A nanobody against a Francisella DUF4440 domain-containing protein

The binder covered a patch of the target that ran from helices, where charged and hydrophobic side chains mingled, across to strands rich in acidic residues. The target was a DUF4440 domain-containing protein from Francisella, possibly a single domain of it, and the binder was a 124-residue nanobody. All structures and binding effects described here were computed, not measured.

Target sequence: MKKIIIVIASMLIALTANATGDCSNKSFNDIKSKARQMEQAWDSADVEKVVSFYADDFIYMSGGKPYTTKNAVLKHYVDGFAANSSGKRDMGKLKLNYQYCRNLDQNYQLVILKFIWTSSDGKVASGHDLLVWHKDSKGDYEIIVDFPQ

Starting nanobody: QVQLQESGGGLVQAGDSLRLSCAASGRTDDILAMGWFRQAPGKEREFVAGIYLLFGGTHYADFVKGRFTISRDNVKNTVYLQMNSLKPEDTAVYYCAASRNFIRLIRAEKYKYWGQGTQVTVSS

Predicted structure:
């Protein structure tokens, strides 16, 4: 009687990481575009425009403290970056590098980003931030959760 | 309650200037954004210009940038739209709008208070 040799072929399953966690998917283009607009607003010290990307009912958590109004977030930013004697504010330069993106559903997208802040005198600080974007009934995205670190 | 009253509309010729005013009355101490929108017959209402009232940041629609200037007088609770080099395609009813929040200025549905509008007619 001939022994049947069963050869177990190892199948490498190529996971398509592009569908989950990969920000290169075109479904994230709108929130990436908003990140560019937020960087430009920050770099211009247009703090009102920066906070305008938040939904009316958002949650912002910074340094263990919650901020639930746009005015409170605006004060948090302006208190961190005093205007000079002429009233001009220097907030440095901000980069928002999207690292992980996920569709939670058709109207909610989660982002983990690395922020890089550079002061006008060349000091650098960086960290991570968690954003949840909500697509409203007009098809526009607004931040409902912002949780740095 | 906030009431908005536009004024300064009228009939002008192409190349002329007009200055629109929007006076806010009522509880105005926490208005944070104001904008101008326009609506021509048979068209949707469209954004023209907007301003934040705390620090004065402005935004303009691409089709009017360079010809129109939005400004504010926080003491009078009034915003202005200076319209220069008017064209027949600027003919519309111009609406003032206000929000108690820092909204994206182009988003008409984010403004809770609206004026009745003022007609601007530009003849060729």
């Amino acid at each position: 009687m001939k022994k049947i040799i069963i050869v177990i072929a190892s199948m490498l399953i190529a996971l398509t990481a592009n569908a989950t966690g990969d920000c290169s998917n075109k479904s994230f283009n709108d929130i990436k575009s908003k990140a560019r607009q937020m960087e430009q607003a920050w770099d211009s010290a247009d703090v009102e425009k920066v906070v305008s990307f938040y939904a009316d009912d958002f949650i912002y958590m910074s340094g263990g403290k919650p901020y639930t109004t746009k005015n409170a977030v605006l004060k948090h930013y302006v208190d961190g970056f005093a205007a000079n004697s002429s009233g001009k504010r220097d907030m440095g330069k901000l980069k928002l590098n999207y690292q992980y993106c996920r569709n939670l559903d058709q109207n909610y997208q989660l982002v983990i980003l690395k922020f890089i802040w550079t002061s006008s005198d060349g000091k650098v600080a960086s960290g991570h931030d968690l954003l949840v974007w909500h697509k409203d009934s007009k098809g526009d995205y607004e931040i409902i959760v912002d949780f740095p670190q | 309650q906030v009431q908005l009253q536009e004024s300064g509309g009228g009939l002008v010729q192409a190349g002329d200037s007009l200055r629109l005013s929007c006076a806010a009355s009522g509880r105005t101490d926490d208005i944070l954004a104001m904008g101008w929108f326009r609506q021509a017959p048979g068209k949707e209402r469209e954004f023209v210009a907007g301003i934040y009232l705390l620090f004065g940041g402005t935004h303009y629609a691409d089709f009017v940038k360079g010809r129109f200037t939005i400004s504010r007088d926080n003491v009078k609770n009034t915003v202005y739209l200076q319209m220069n080099s008017l064209k027949p395609e600027d003919t519309a009813v111009y609406y003032c709008a206000a929000s108690r929040n820092f909204i994206r200025l182009i988003r008409a549905e984010k403004y809770k208070y609206w004026g009745q509008g003022t007609q601007v007619t530009v003849s060729s």

Residues were numbered sequentially along each chain, not by an antibody scheme. At the start, the nanobody's CDR2 lay around target E48, while CDR3 stretched from the helices near target K70 to target D136, D140 and E142. Each candidate was made from the best design so far, called the template, and compared with it.

Candidate 1. G56→F/R107→H scored far below the template, and no reliable bound pose emerged. Binder G56 in CDR2 had only grazed target E48, while R107 in CDR3 had formed salt bridges with target D136 and D140. Histidine is shorter than arginine and mostly neutral, and phenylalanine may crowd a turn that glycine fits. Either substitution could have been responsible.

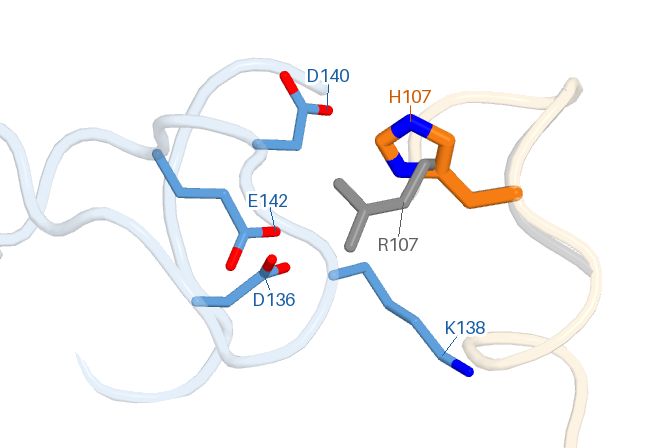
R107→H overlaid on the template's pose near target D136, K138, D140 and E142, with the old side chain gray, the new one orange and target residues blue. Only one of the repeated predictions is pictured each time, with dashes for its possible hydrogen bonds; the text counts only contacts that most of the models share.

Candidate 2. With R104→K, predicted affinity decreased sharply, leaving no dependable model of the complex. In CDR3, R104 had rested against target S52 and F53 and paired with D140, despite the like charge of target K34 nearby. Lysine kept the charge, so the arginine's reach and flat, hydrogen-bonding guanidinium group probably mattered.

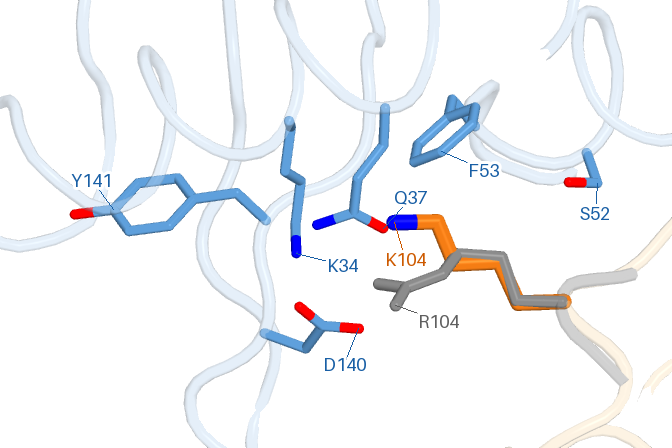
R104→K overlaid on the template's pose among target K34, S52, F53 and D140.

Candidate 3. The calculation strongly disfavored F55→Y and could not place the binder with confidence. The ring of F55 in CDR2 had lain against target E48, L74 and V78, with a backbone hydrogen bond to E48. The added hydroxyl may have been too bulky or too polar for that partly hydrophobic spot.

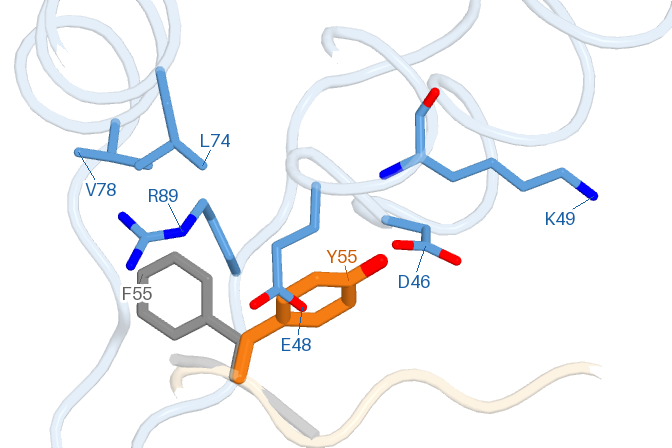
F55→Y overlaid on the template's pose beside target E48, L74 and V78.

Candidate 4. Y52→S scored far below the template, with no trustworthy pose. Binder Y52 in CDR2 had leaned on target E48 and K49 and hydrogen-bonded to target S52. Serine retained a hydroxyl but presumably could neither reach as far nor cover those long side chains as a ring did.

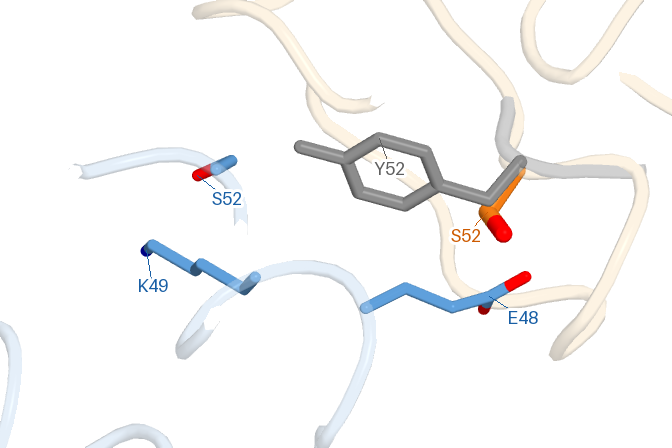
Y52→S overlaid on the template's pose near target E48, K49 and S52.

Candidate 5. For F55→Y/R107→Q, predicted affinity decreased greatly and the binding mode was unresolved. Neutral glutamine could not reproduce the salt bridges from binder R107 to target D136 and D140. However, F55→Y alone had already done comparable damage, so the effect of the glutamine remained unknown.

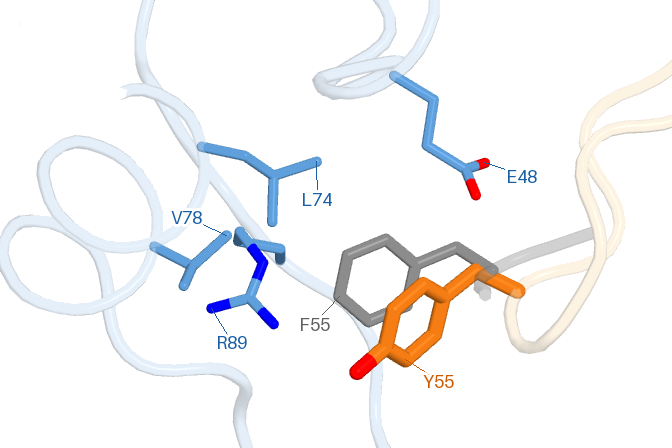
F55→Y overlaid on the template's pose with target E48, L74, V78 and R89.

Candidate 6. I103→S/E109→Y scored about level with the template, which was retained. At CDR3 position 103, serine made only glancing contact, as isoleucine had. Binder E109 had sat against target K138, close to the like-charged D136; tyrosine kept the K138 contact and hydrogen-bonded to target D136 and D140. Meanwhile binder R107 lost its salt bridge to D136, so gains and losses may have cancelled.

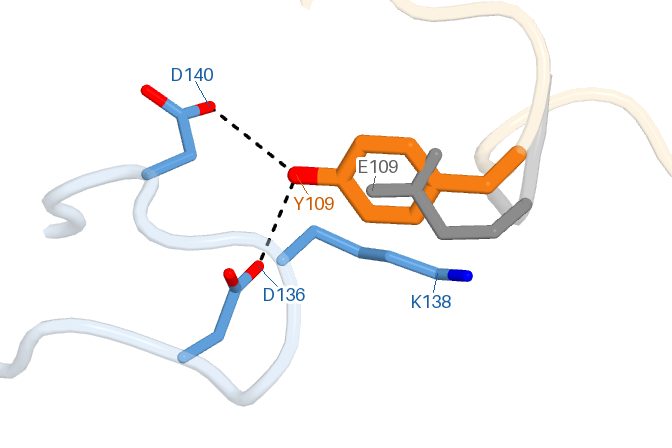
E109→Y beside target D136, K138 and D140.

Candidate 7. F55→L was favored by the calculation and became the template. Leucine gave up the ring's contacts with target L74 and V78 but stayed against E48 and kept the backbone hydrogen bond to it. The backbone of binder G56 now also bonded to E48. A smaller hydrophobic side chain seemingly let CDR2 settle around this glutamate, which was consistent with the poor result for the larger tyrosine.

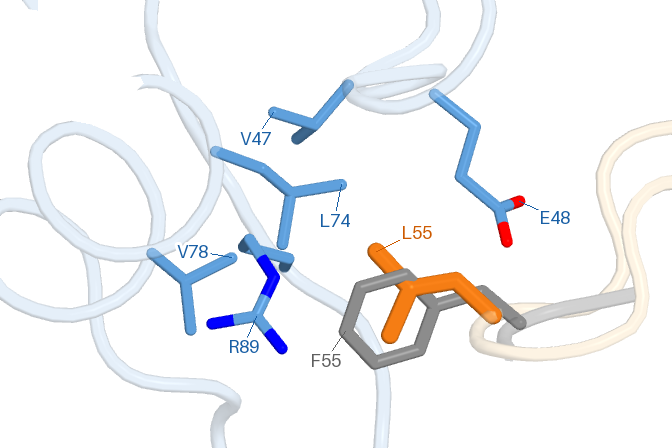
F55→L near target V47, E48, L74 and V78.

Candidate 8. Predicted affinity increased with F102→Y/I103→Y, and both CDR3 substitutions were carried forward. Y102 preserved the phenylalanine's contacts with target E48, V51, K70 and L74, including the backbone hydrogen bond to K70, and also touched target S52. Whereas I103 had merely brushed S52, Y103 lay against target D56 and hydrogen-bonded to it, a natural pairing of hydroxyl and carboxylate. Binder L54 lost contact with target L74, and binder R104 with target S52. The D56 bond was a plausible source of the gain, although neither substitution was tested alone.

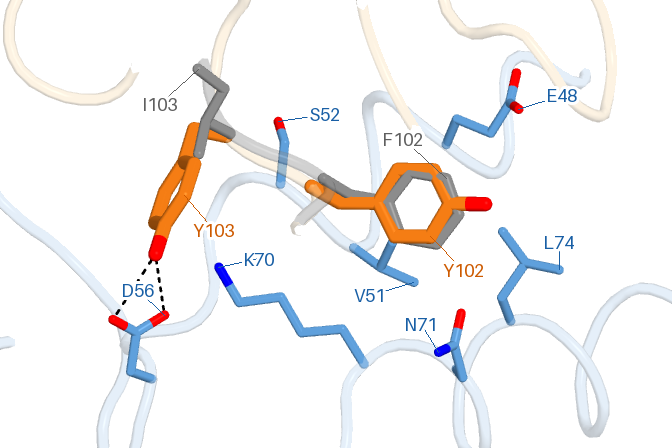
F102→Y/I103→Y among target E48, V51, S52, D56, K70 and L74.

Candidate 9. Y103→I/R104→G scored below the template. The return to isoleucine removed position 103's interactions with target D56. Glycine abandoned R104's salt bridge to target D140, its hydrogen bond to the Y141 backbone and its contacts with K34 and F53. Both losses could have contributed. The contacts did not explain why a pose survived here but not with lysine at 104, though the templates differed.

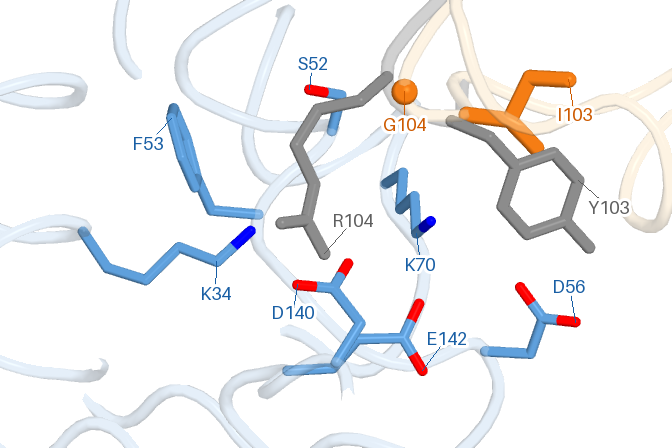
Y103→I/R104→G with target K34, S52, F53, D56 and D140.

Candidate 10. L32→F/Y103→F was heavily disfavored by the calculation. At CDR1 position 32, both leucine and phenylalanine only skimmed target N71. Lacking the hydroxyl, F103 neither bonded to nor rested on target D56, and binder Y102 lost its contact with target S52. This suggested that a ring alone was insufficient at 103, but added bulk at 32 may have shared the blame.

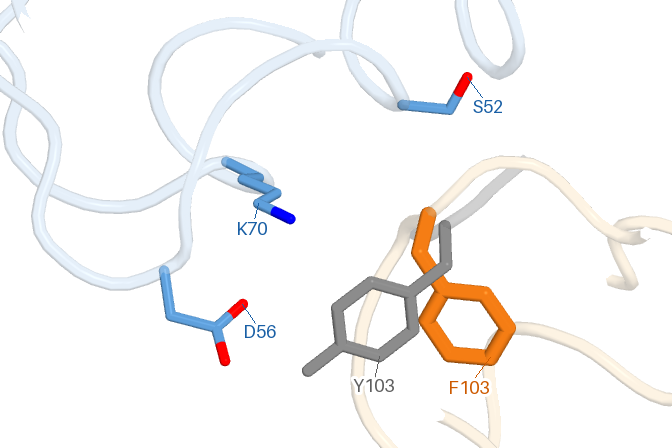
Y103→F near target S52, D56 and K70.

Candidate 11. Y52→L brought a large decrease in predicted affinity, and no convincing complex was modelled. In this template, binder Y52 lay against target E48 and K49 without its earlier hydrogen bond. Since leucine fared as poorly as serine had, the broad aromatic ring appeared to matter more than hydrophobicity alone.

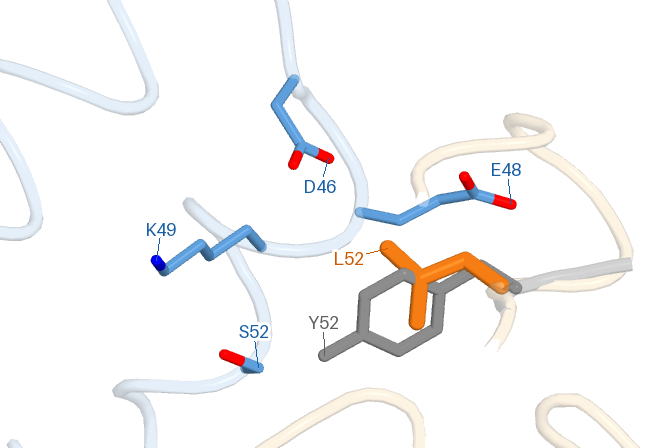
Y52→L overlaid on the template's pose beside target D46, E48, K49 and S52.

Candidate 12. Y103→T/K110→D scored far below the template. Threonine carried a hydroxyl but was apparently too short to engage target D56. In CDR3, K110 had formed a salt bridge with target E142; aspartate reversed the charge and found no lasting partner. Binder G57 also lost its backbone bond to target E48, N101 its contact with target K70, and Y102 its contact with target S52, which R104 regained. The cost could not be divided between the substitutions.

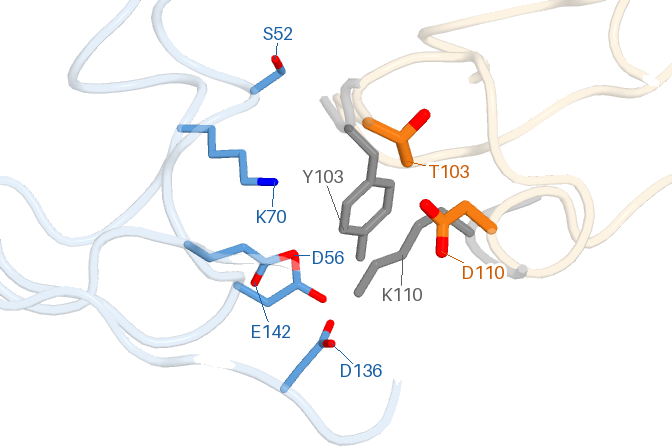
Y103→T/K110→D with target S52, D56, K70, D136 and E142.

Candidate 13. The calculation strongly disfavored Y102→R and left the pose uncertain. The binder's tyrosine had nestled among target V51, L74, S52, E48 and K70. Arginine might have paired with E48, but it probably filled this partly hydrophobic site poorly and brought positive charge near K70. Only phenylalanine and tyrosine had been accommodated here.

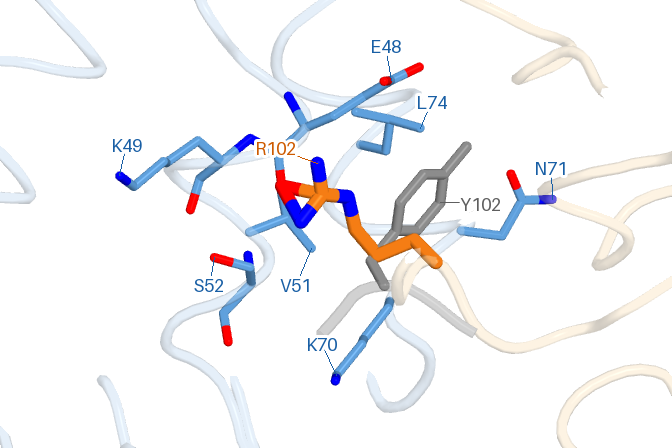
Y102→R among target E48, V51, S52, K70 and L74.

Candidate 14. L32→S/E109→D scored above the template and replaced it. Binder S32 had no persistent target contact, where leucine had just grazed N71. Binder D109 still lay against target K138 but no longer sat close to D136, so the shorter acid may have eased repulsion. Binder R107 gained contact with target K138 and lay less closely against D140 while keeping its salt bridges. Binder Y102 lost contact with target S52, and R104 with target K34. Neither substitution could be credited alone.

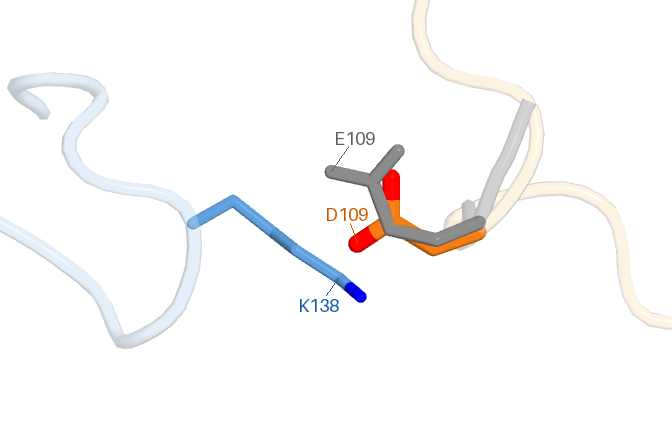
E109→D beside target K138.

Candidate 15. Predicted affinity decreased steeply with G57→T/Y102→F, and no reliable pose remained. The backbone of binder G57 had hydrogen-bonded to target E48, and branched threonine may have distorted that CDR2 turn. Phenylalanine had occupied the site by target V51 and L74 in earlier templates, which made G57→T the likelier cause, though it was not isolated.

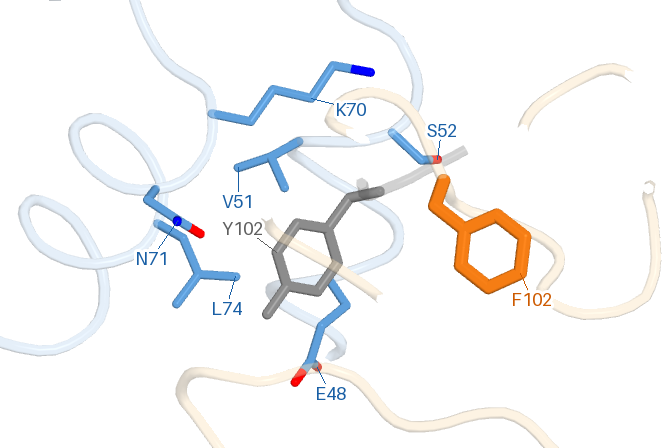
Y102→F overlaid on the template's pose among target E48, V51, K70 and L74.

Candidate 16. Y52→R/Y103→H was strongly disfavored, with the binder's placement unresolved. Arginine replaced the ring lying on target E48 and K49 and could have been repelled by the lysine. Histidine, shorter than tyrosine, may have fallen short of target D56. Their separate effects were unknown.

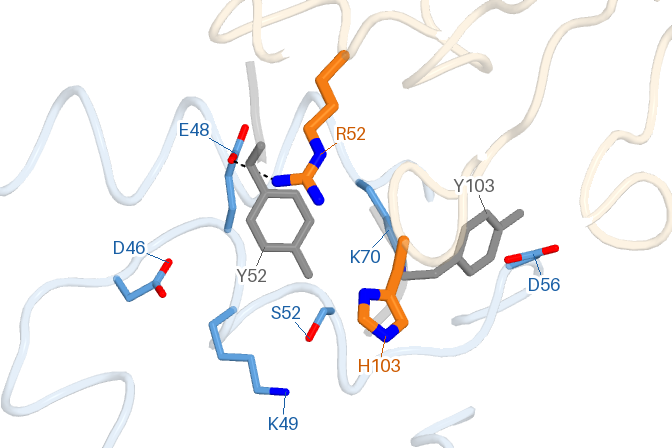
Y52→R/Y103→H overlaid on the template's pose near target E48, K49, S52 and D56.

The best design overall was candidate 14, which carried L32→S/F55→L/F102→Y/I103→Y/E109→D. It scored far above the starting nanobody, and its interface was predicted with confidence.

Final nanobody: QVQLQESGGGLVQAGDSLRLSCAASGRTDDISAMGWFRQAPGKEREFVAGIYLLLGGTHYADFVKGRFTISRDNVKNTVYLQMNSLKPEDTAVYYCAASRNYYRLIRADKYKYWGQGTQVTVSS

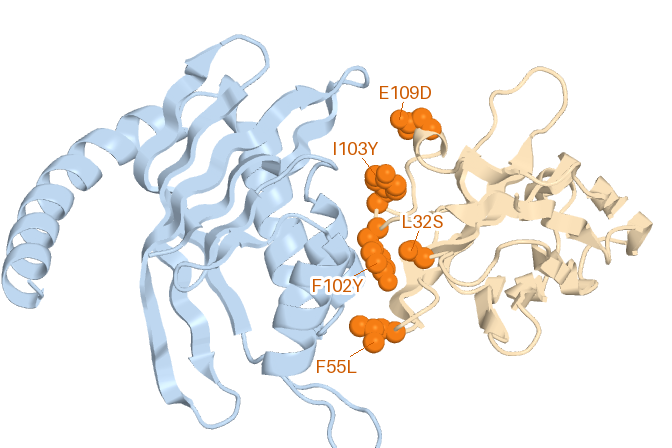
The final complex, with the target pale blue, the binder pale orange and side chains that differ from the start shown as orange spheres.

On the helical side of this target, the predictions favored a CDR2 whose backbone at positions 54 to 57 hydrogen-bonded to target E48. That arrangement went with tyrosine at binder position 52, a compact leucine at 55 against target V47 and E48, and glycines at 56 and 57, although the glycines were never replaced alone. In CDR3, the favored design had an aromatic ring at 102 beside target V51, K70 and L74, with N101 and Y103 hydrogen-bonding to target D56.

On the acidic strands, the predictions favored positive side chains: binder R104 at target D140, R107 at D136 and D140, and K110 at E142, with a short acid at binder 109 beside target K138. The clearest substitutions to avoid were serine or leucine at binder position 52, tyrosine at 55, arginine at 102 and lysine at 104. Candidates that replaced Y103 or removed the positive charge at 107 or 110 were also disfavored, but always in company with another substitution.